The starting design is a 74-residue minibinder that lays its third helix against an AidB-like acyl-CoA dehydrogenase from Rhizobium sp. BK650.

Target: MIGAVYHGVALSARDKVLAFSARHAPASLGAPIATVPRIQDGLGEIEVRLSTNARLLRSLGEDVDAGKALGIDAMAVRHVVIDNAVAVTSLALDLAGNPGLNRDFGLERHHRDAITGRSHAPQNHMVRAIAAKNALARLEAGRI

Starting binder: MSPLEKFEKEMKKLGFSKEEMEVAEEIAREIFKDLGIDFDDDDDDDDDDTVNRLNTYIAKAVKDTGLVGYRIAQ

The binder's Y57 lies across the target's V5, G8, V9 and S12 and hydrogen-bonds to H110 and D113. Nearby, binder R53 and K60 form salt bridges with target D113 and D15. Every structure and effect here comes from computational prediction, not measurement. Each candidate mutates the incumbent, the best binder so far.

## Candidate 1

Do L35R, V62L and T65I improve binding, or are they a liability? They improve predicted binding, and this becomes the incumbent. I65 keeps threonine's contacts with target A54, L57 and R58, R35 only grazes the target, and L62 makes no lasting contact. Binder L54 gains contact with target V5, but no single mutation can take the credit.

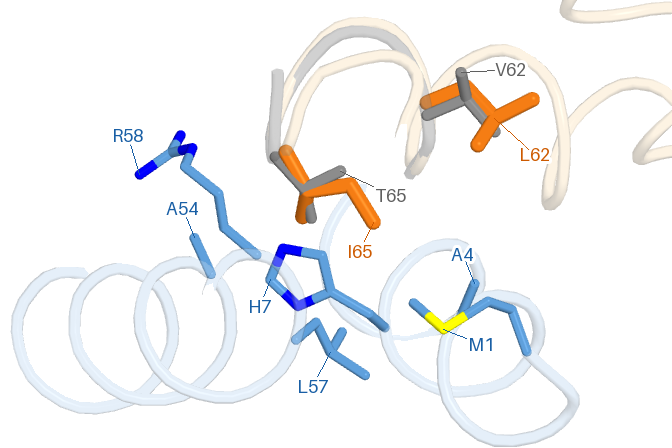
T65I and V62L near target A54, L57 and R58, with old side chains gray, new ones orange and target residues blue. Throughout, dashed lines are the polar contacts of just the one model drawn; the text goes by what most predictions agree on, which may be fewer bonds.

## Candidate 2

Verdict on R35Y, Y57G and D64Q? Strongly detrimental in the prediction. Y35 hydrogen-bonds to target Y6, and Q64 keeps the bond to target H7. Glycine, however, gives up the tyrosine's broad contact and hydrogen bonds, probably the main cost.

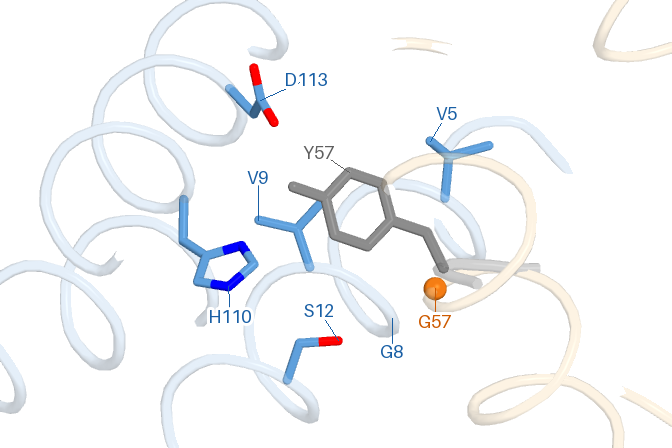
Y57G beside target V5, G8, V9, S12, H110 and D113.

## Candidate 3

Would L54F and R71E tighten or loosen the grip on the target? Loosen it, the model predicts. F54 keeps target V5 and reaches D113, but E71 loses arginine's hold on target D65. Putting one acid near another may be the problem.

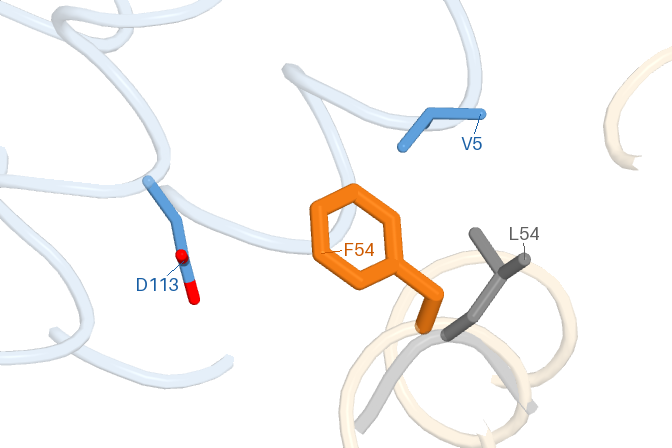
L54F with target V5 and D113.

## Candidate 4

Do D34E and I65T help binding or hinder it? They are predicted to help, and the incumbent now carries both, along with R35 and L62. E34 just brushes target I2, as aspartate did, and the restored threonine keeps isoleucine's partners. The gain may lie in helix 4, where binder L67 now meets target R58 and binder R71 forms a salt bridge with target D65.

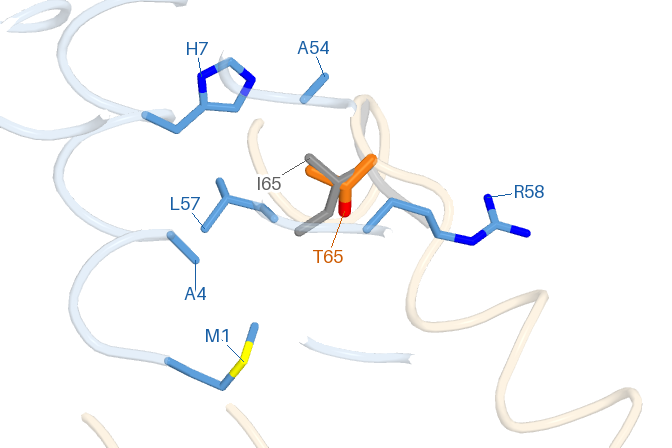
I65T near target A54, L57 and R58.

## Candidate 5

What of I31F and T65I? Their predicted effect is strongly detrimental. In helix 2, F31 adds target M1 and I2 to its V5 contact, while I65 keeps the same partners. Binder A61 loses target H7, and binder L67 loses target R58 and G61, suggesting that extra bulk shifts the fit.

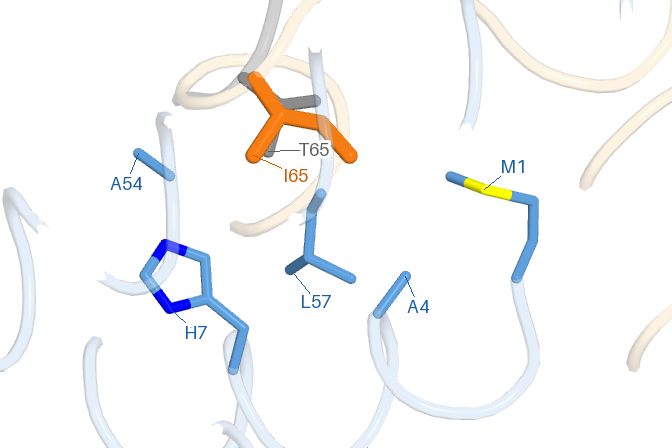
T65I near target H7, A54 and L57.

## Candidate 6

Would K12R and L67R tighten the grip or loosen it? Loosen it, by prediction. Binder position 12 stays off the interface. R67 gains a salt bridge to target D65 but loses leucine's contacts with M1 and R58, so nonpolar packing seems the better use of this spot.

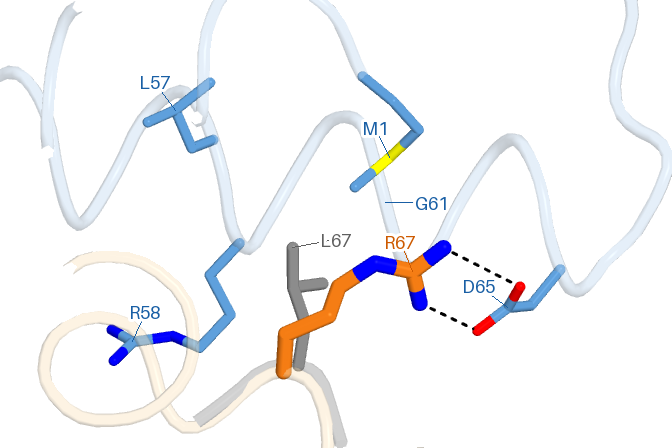
L67R among target M1, R58, G61 and D65.

## Candidate 7

Are Y57F, Y70F and R71L an improvement or a liability? A predicted liability. F57 lacks the hydroxyl and loses the hydrogen bonds to target H110 and D113, while F70 trades target D65 for R58. L71 still touches that aspartate but cannot form a salt bridge. Any of these could contribute.

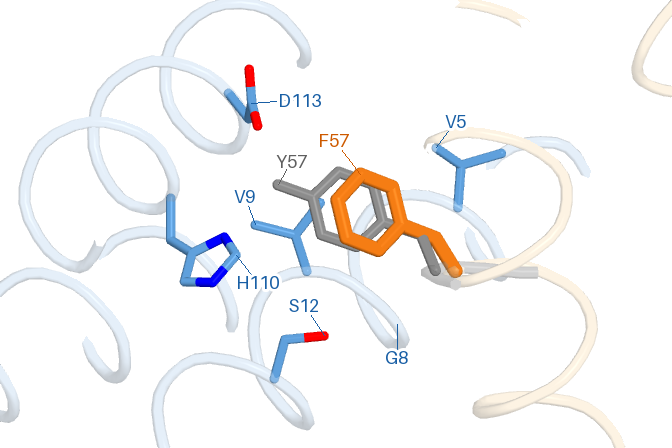
Y57F beside target V5, G8, V9, S12, H110 and D113.

## Candidate 8

Verdict on K60N and A61W? Detrimental, as modelled. N60 exchanges the salt bridge with target D15 for a hydrogen bond to S12. W61 reaches target M1 and V5 but leaves H7, and binder Y57 loses V5, as though the large ring crowds the helix.

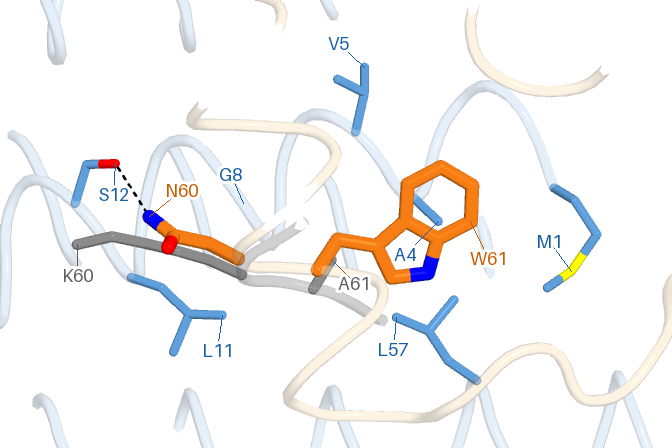
A61W and K60N near target M1, A4, V5, L11 and S12.

## Candidate 9

Would L54P, Y57R and A61L strengthen or weaken the hold? Weaken it greatly, the model predicts, and it cannot place the binder reliably. Proline may disrupt helix 3, while the other mutations replace the ring and the small side chain that lie against the target's first helix.

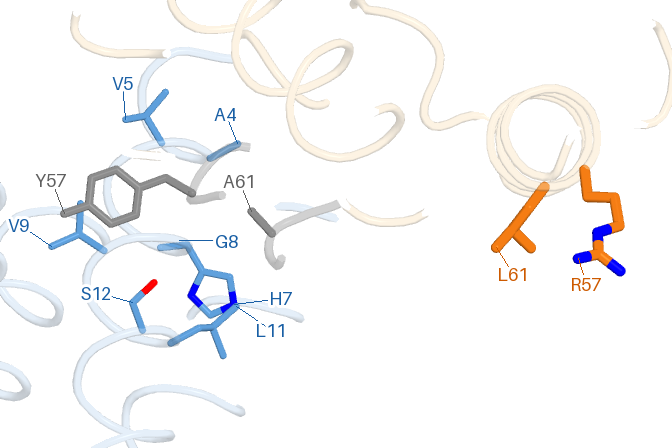
Y57R and A61L near target A4, V5, H7 and G8, with the variant laid onto the earlier design's pose.

## Candidate 10

Do R53Y, Y57D and K60P improve binding, or are they a liability? A severe predicted liability, with no dependable bound structure. The residues that bridged to target D113 and D15 are gone, an acid replaces the tyrosine near D113, and proline enters helix 3. Each is a plausible cause.

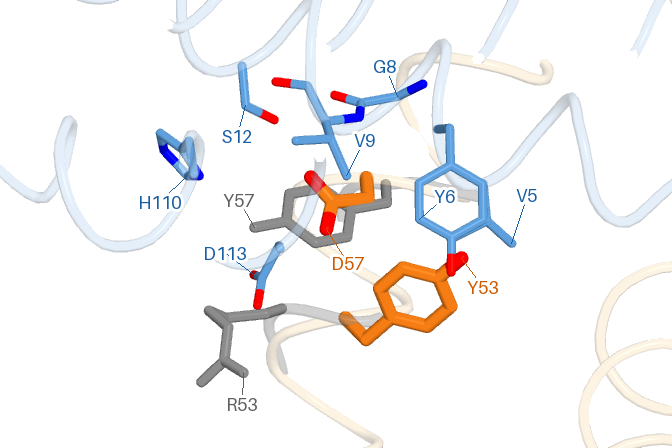
Y57D and R53Y near target V5, H110 and D113, with the variant laid onto the earlier design's pose.

## Candidate 11

How do R35K, R53I and R71Q fare? They are computed to be detrimental. K35 loses the incumbent's hydrogen bond to target Y6. I53 still rests against target R109 but cannot pair with D113, and Q71 gives up the salt bridge to target D65. The lost polar links probably add up.

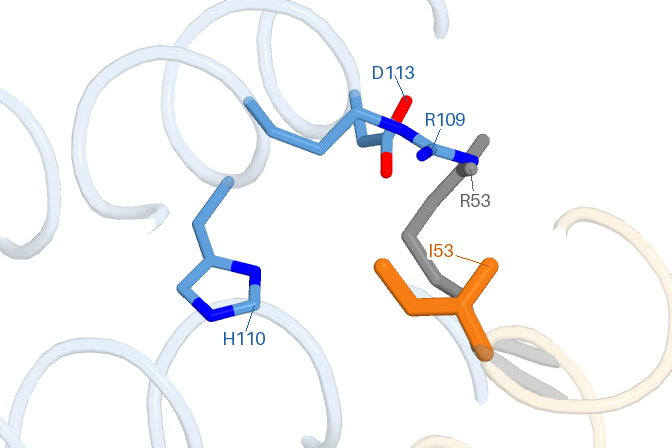
R53I beside target R109, H110 and D113.

## Candidate 12

Would R35K, N55A and R71K tighten or loosen the grip? The prediction is a looser grip. Binder position 55 has no stable contact either way. The lysines retain positive charge yet lose the bonds to target Y6 and D65, suggesting that arginine's reach and broad hydrogen-bonding group matter.

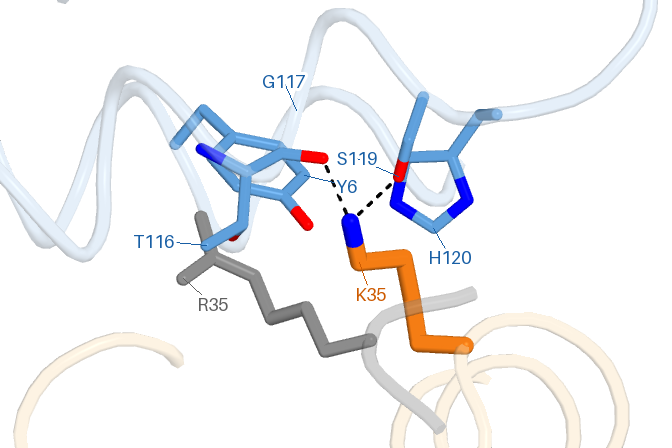
R35K near target Y6, T116 and H120, with the old binder laid onto the new pose.

## Candidate 13

Are R53W, I58M and G66D an asset or a liability? A large predicted liability, leaving the binder's placement uncertain. Tryptophan cannot replace the salt bridge to target D113. Binder I58 and G66 made only glancing contacts, though the loop may need glycine's flexibility.

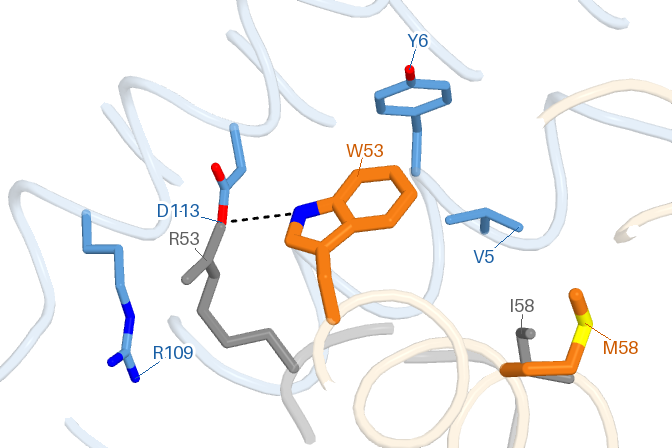
R53W and I58M near target V5, Y6, R109 and D113.

## Candidate 14

Verdict on I31F and A61G? Strongly detrimental, by prediction. F31 spreads onto target I2 and Y6, while G61 retains only faint contact with A4 and H7. Binder L54 and Y57 both lose target V5. Both candidates with F31 fare badly, which casts suspicion on the ring without isolating it.

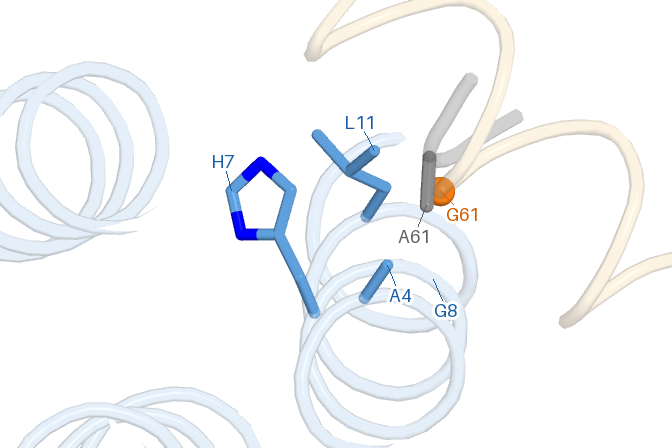
A61G facing target A4, H7, G8 and L11.

## Candidate 15

Would Y57F and L67F tighten or loosen the grip? Neither, likely: predicted binding is about the same, and the incumbent stays. F57 keeps most of the ring's contacts without its hydrogen bonds, and F67 still covers target R58 and G61. Unless the mutations offset each other, the hydroxyl is dispensable, which points to positions 70 and 71 in candidate 7.

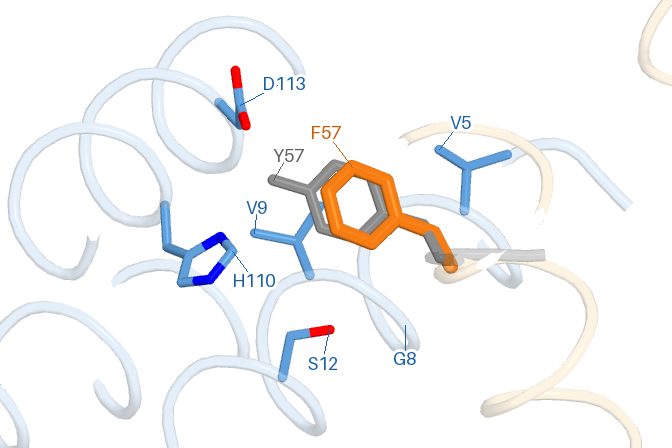
Y57F against target V5, G8, V9, S12, H110 and D113.

## Candidate 16

Do L67K and Y70T improve binding, or are they a liability? They are a predicted liability. K67 lets go of target M1, R58 and G61, while the shorter T70 loses target E62 and only skims D65. Helix 4 appears to need broad packing surfaces here.

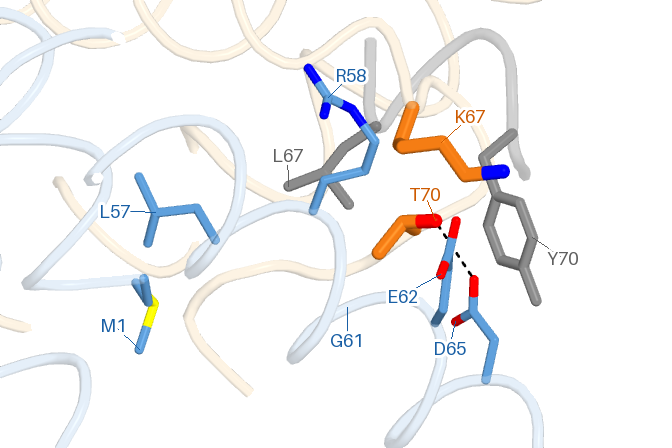
L67K and Y70T near target M1, R58, G61, E62 and D65.

## Candidate 17

And the verdict on I31E, L54R and G66R? Strongly detrimental, as computed. E31 leaves target V5 for M1 and a hydrogen bond to the I2 backbone. R54 only grazes V5, and R66, like glycine, hardly meets target R58. Charged side chains are probably poor cover for that valine.

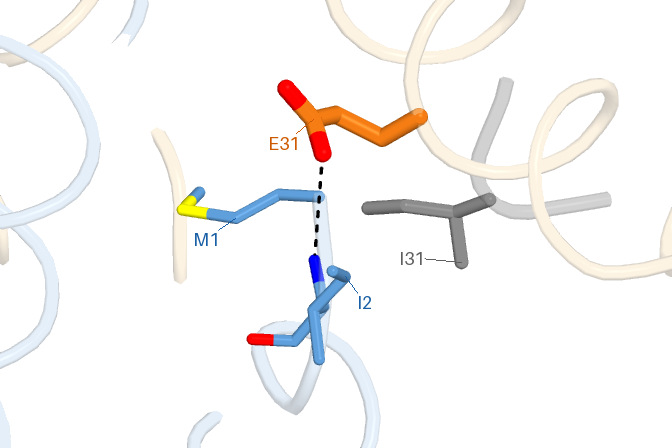
I31E near target M1 and I2, with the old binder laid onto the new pose.

## What the target favors

Candidate 4 is the best overall, with a confidently modelled interface and much better predicted binding than the start. It carries D34E, L35R and V62L, with T65 restored.

Final binder: MSPLEKFEKEMKKLGFSKEEMEVAEEIAREIFKERGIDFDDDDDDDDDDTVNRLNTYIAKALKDTGLVGYRIAQ

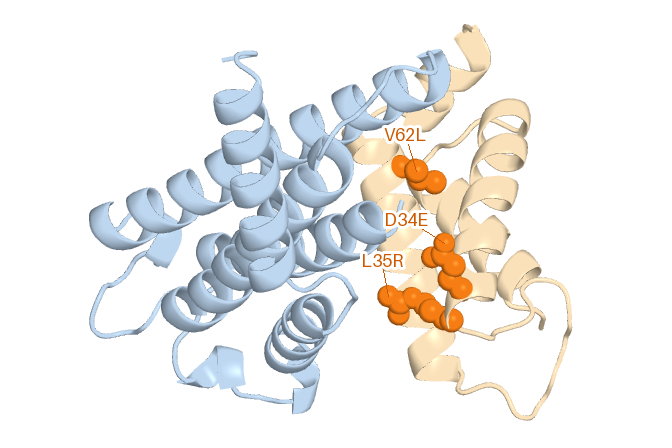
The final complex, with the target pale blue, the binder pale orange and side chains that differ from the start as orange spheres.

The predictions favor an aromatic ring at binder position 57, tyrosine or possibly phenylalanine, against the target's first helix. Around it they favor aliphatic I31 and L54 on target V5, and a small A61 against target A4 and H7. Farther along, binder D64 bonds to target H7, binder T65 meets target A54, L57 and R58, and the binder's L67 and Y70 cover the patch from target R58 to D65.

The favored polar links join binder R35 to target Y6, and binder R53, K60 and R71 to target D113, D15 and D65, respectively. Because the mutations come in groups, these individual preferences remain inferences. The predictions argue against proline in helix 3, losing the ring at 57, extra bulk at 31 or 61, charge at 31, 54 or 67, and even lysine in place of R35 and R71.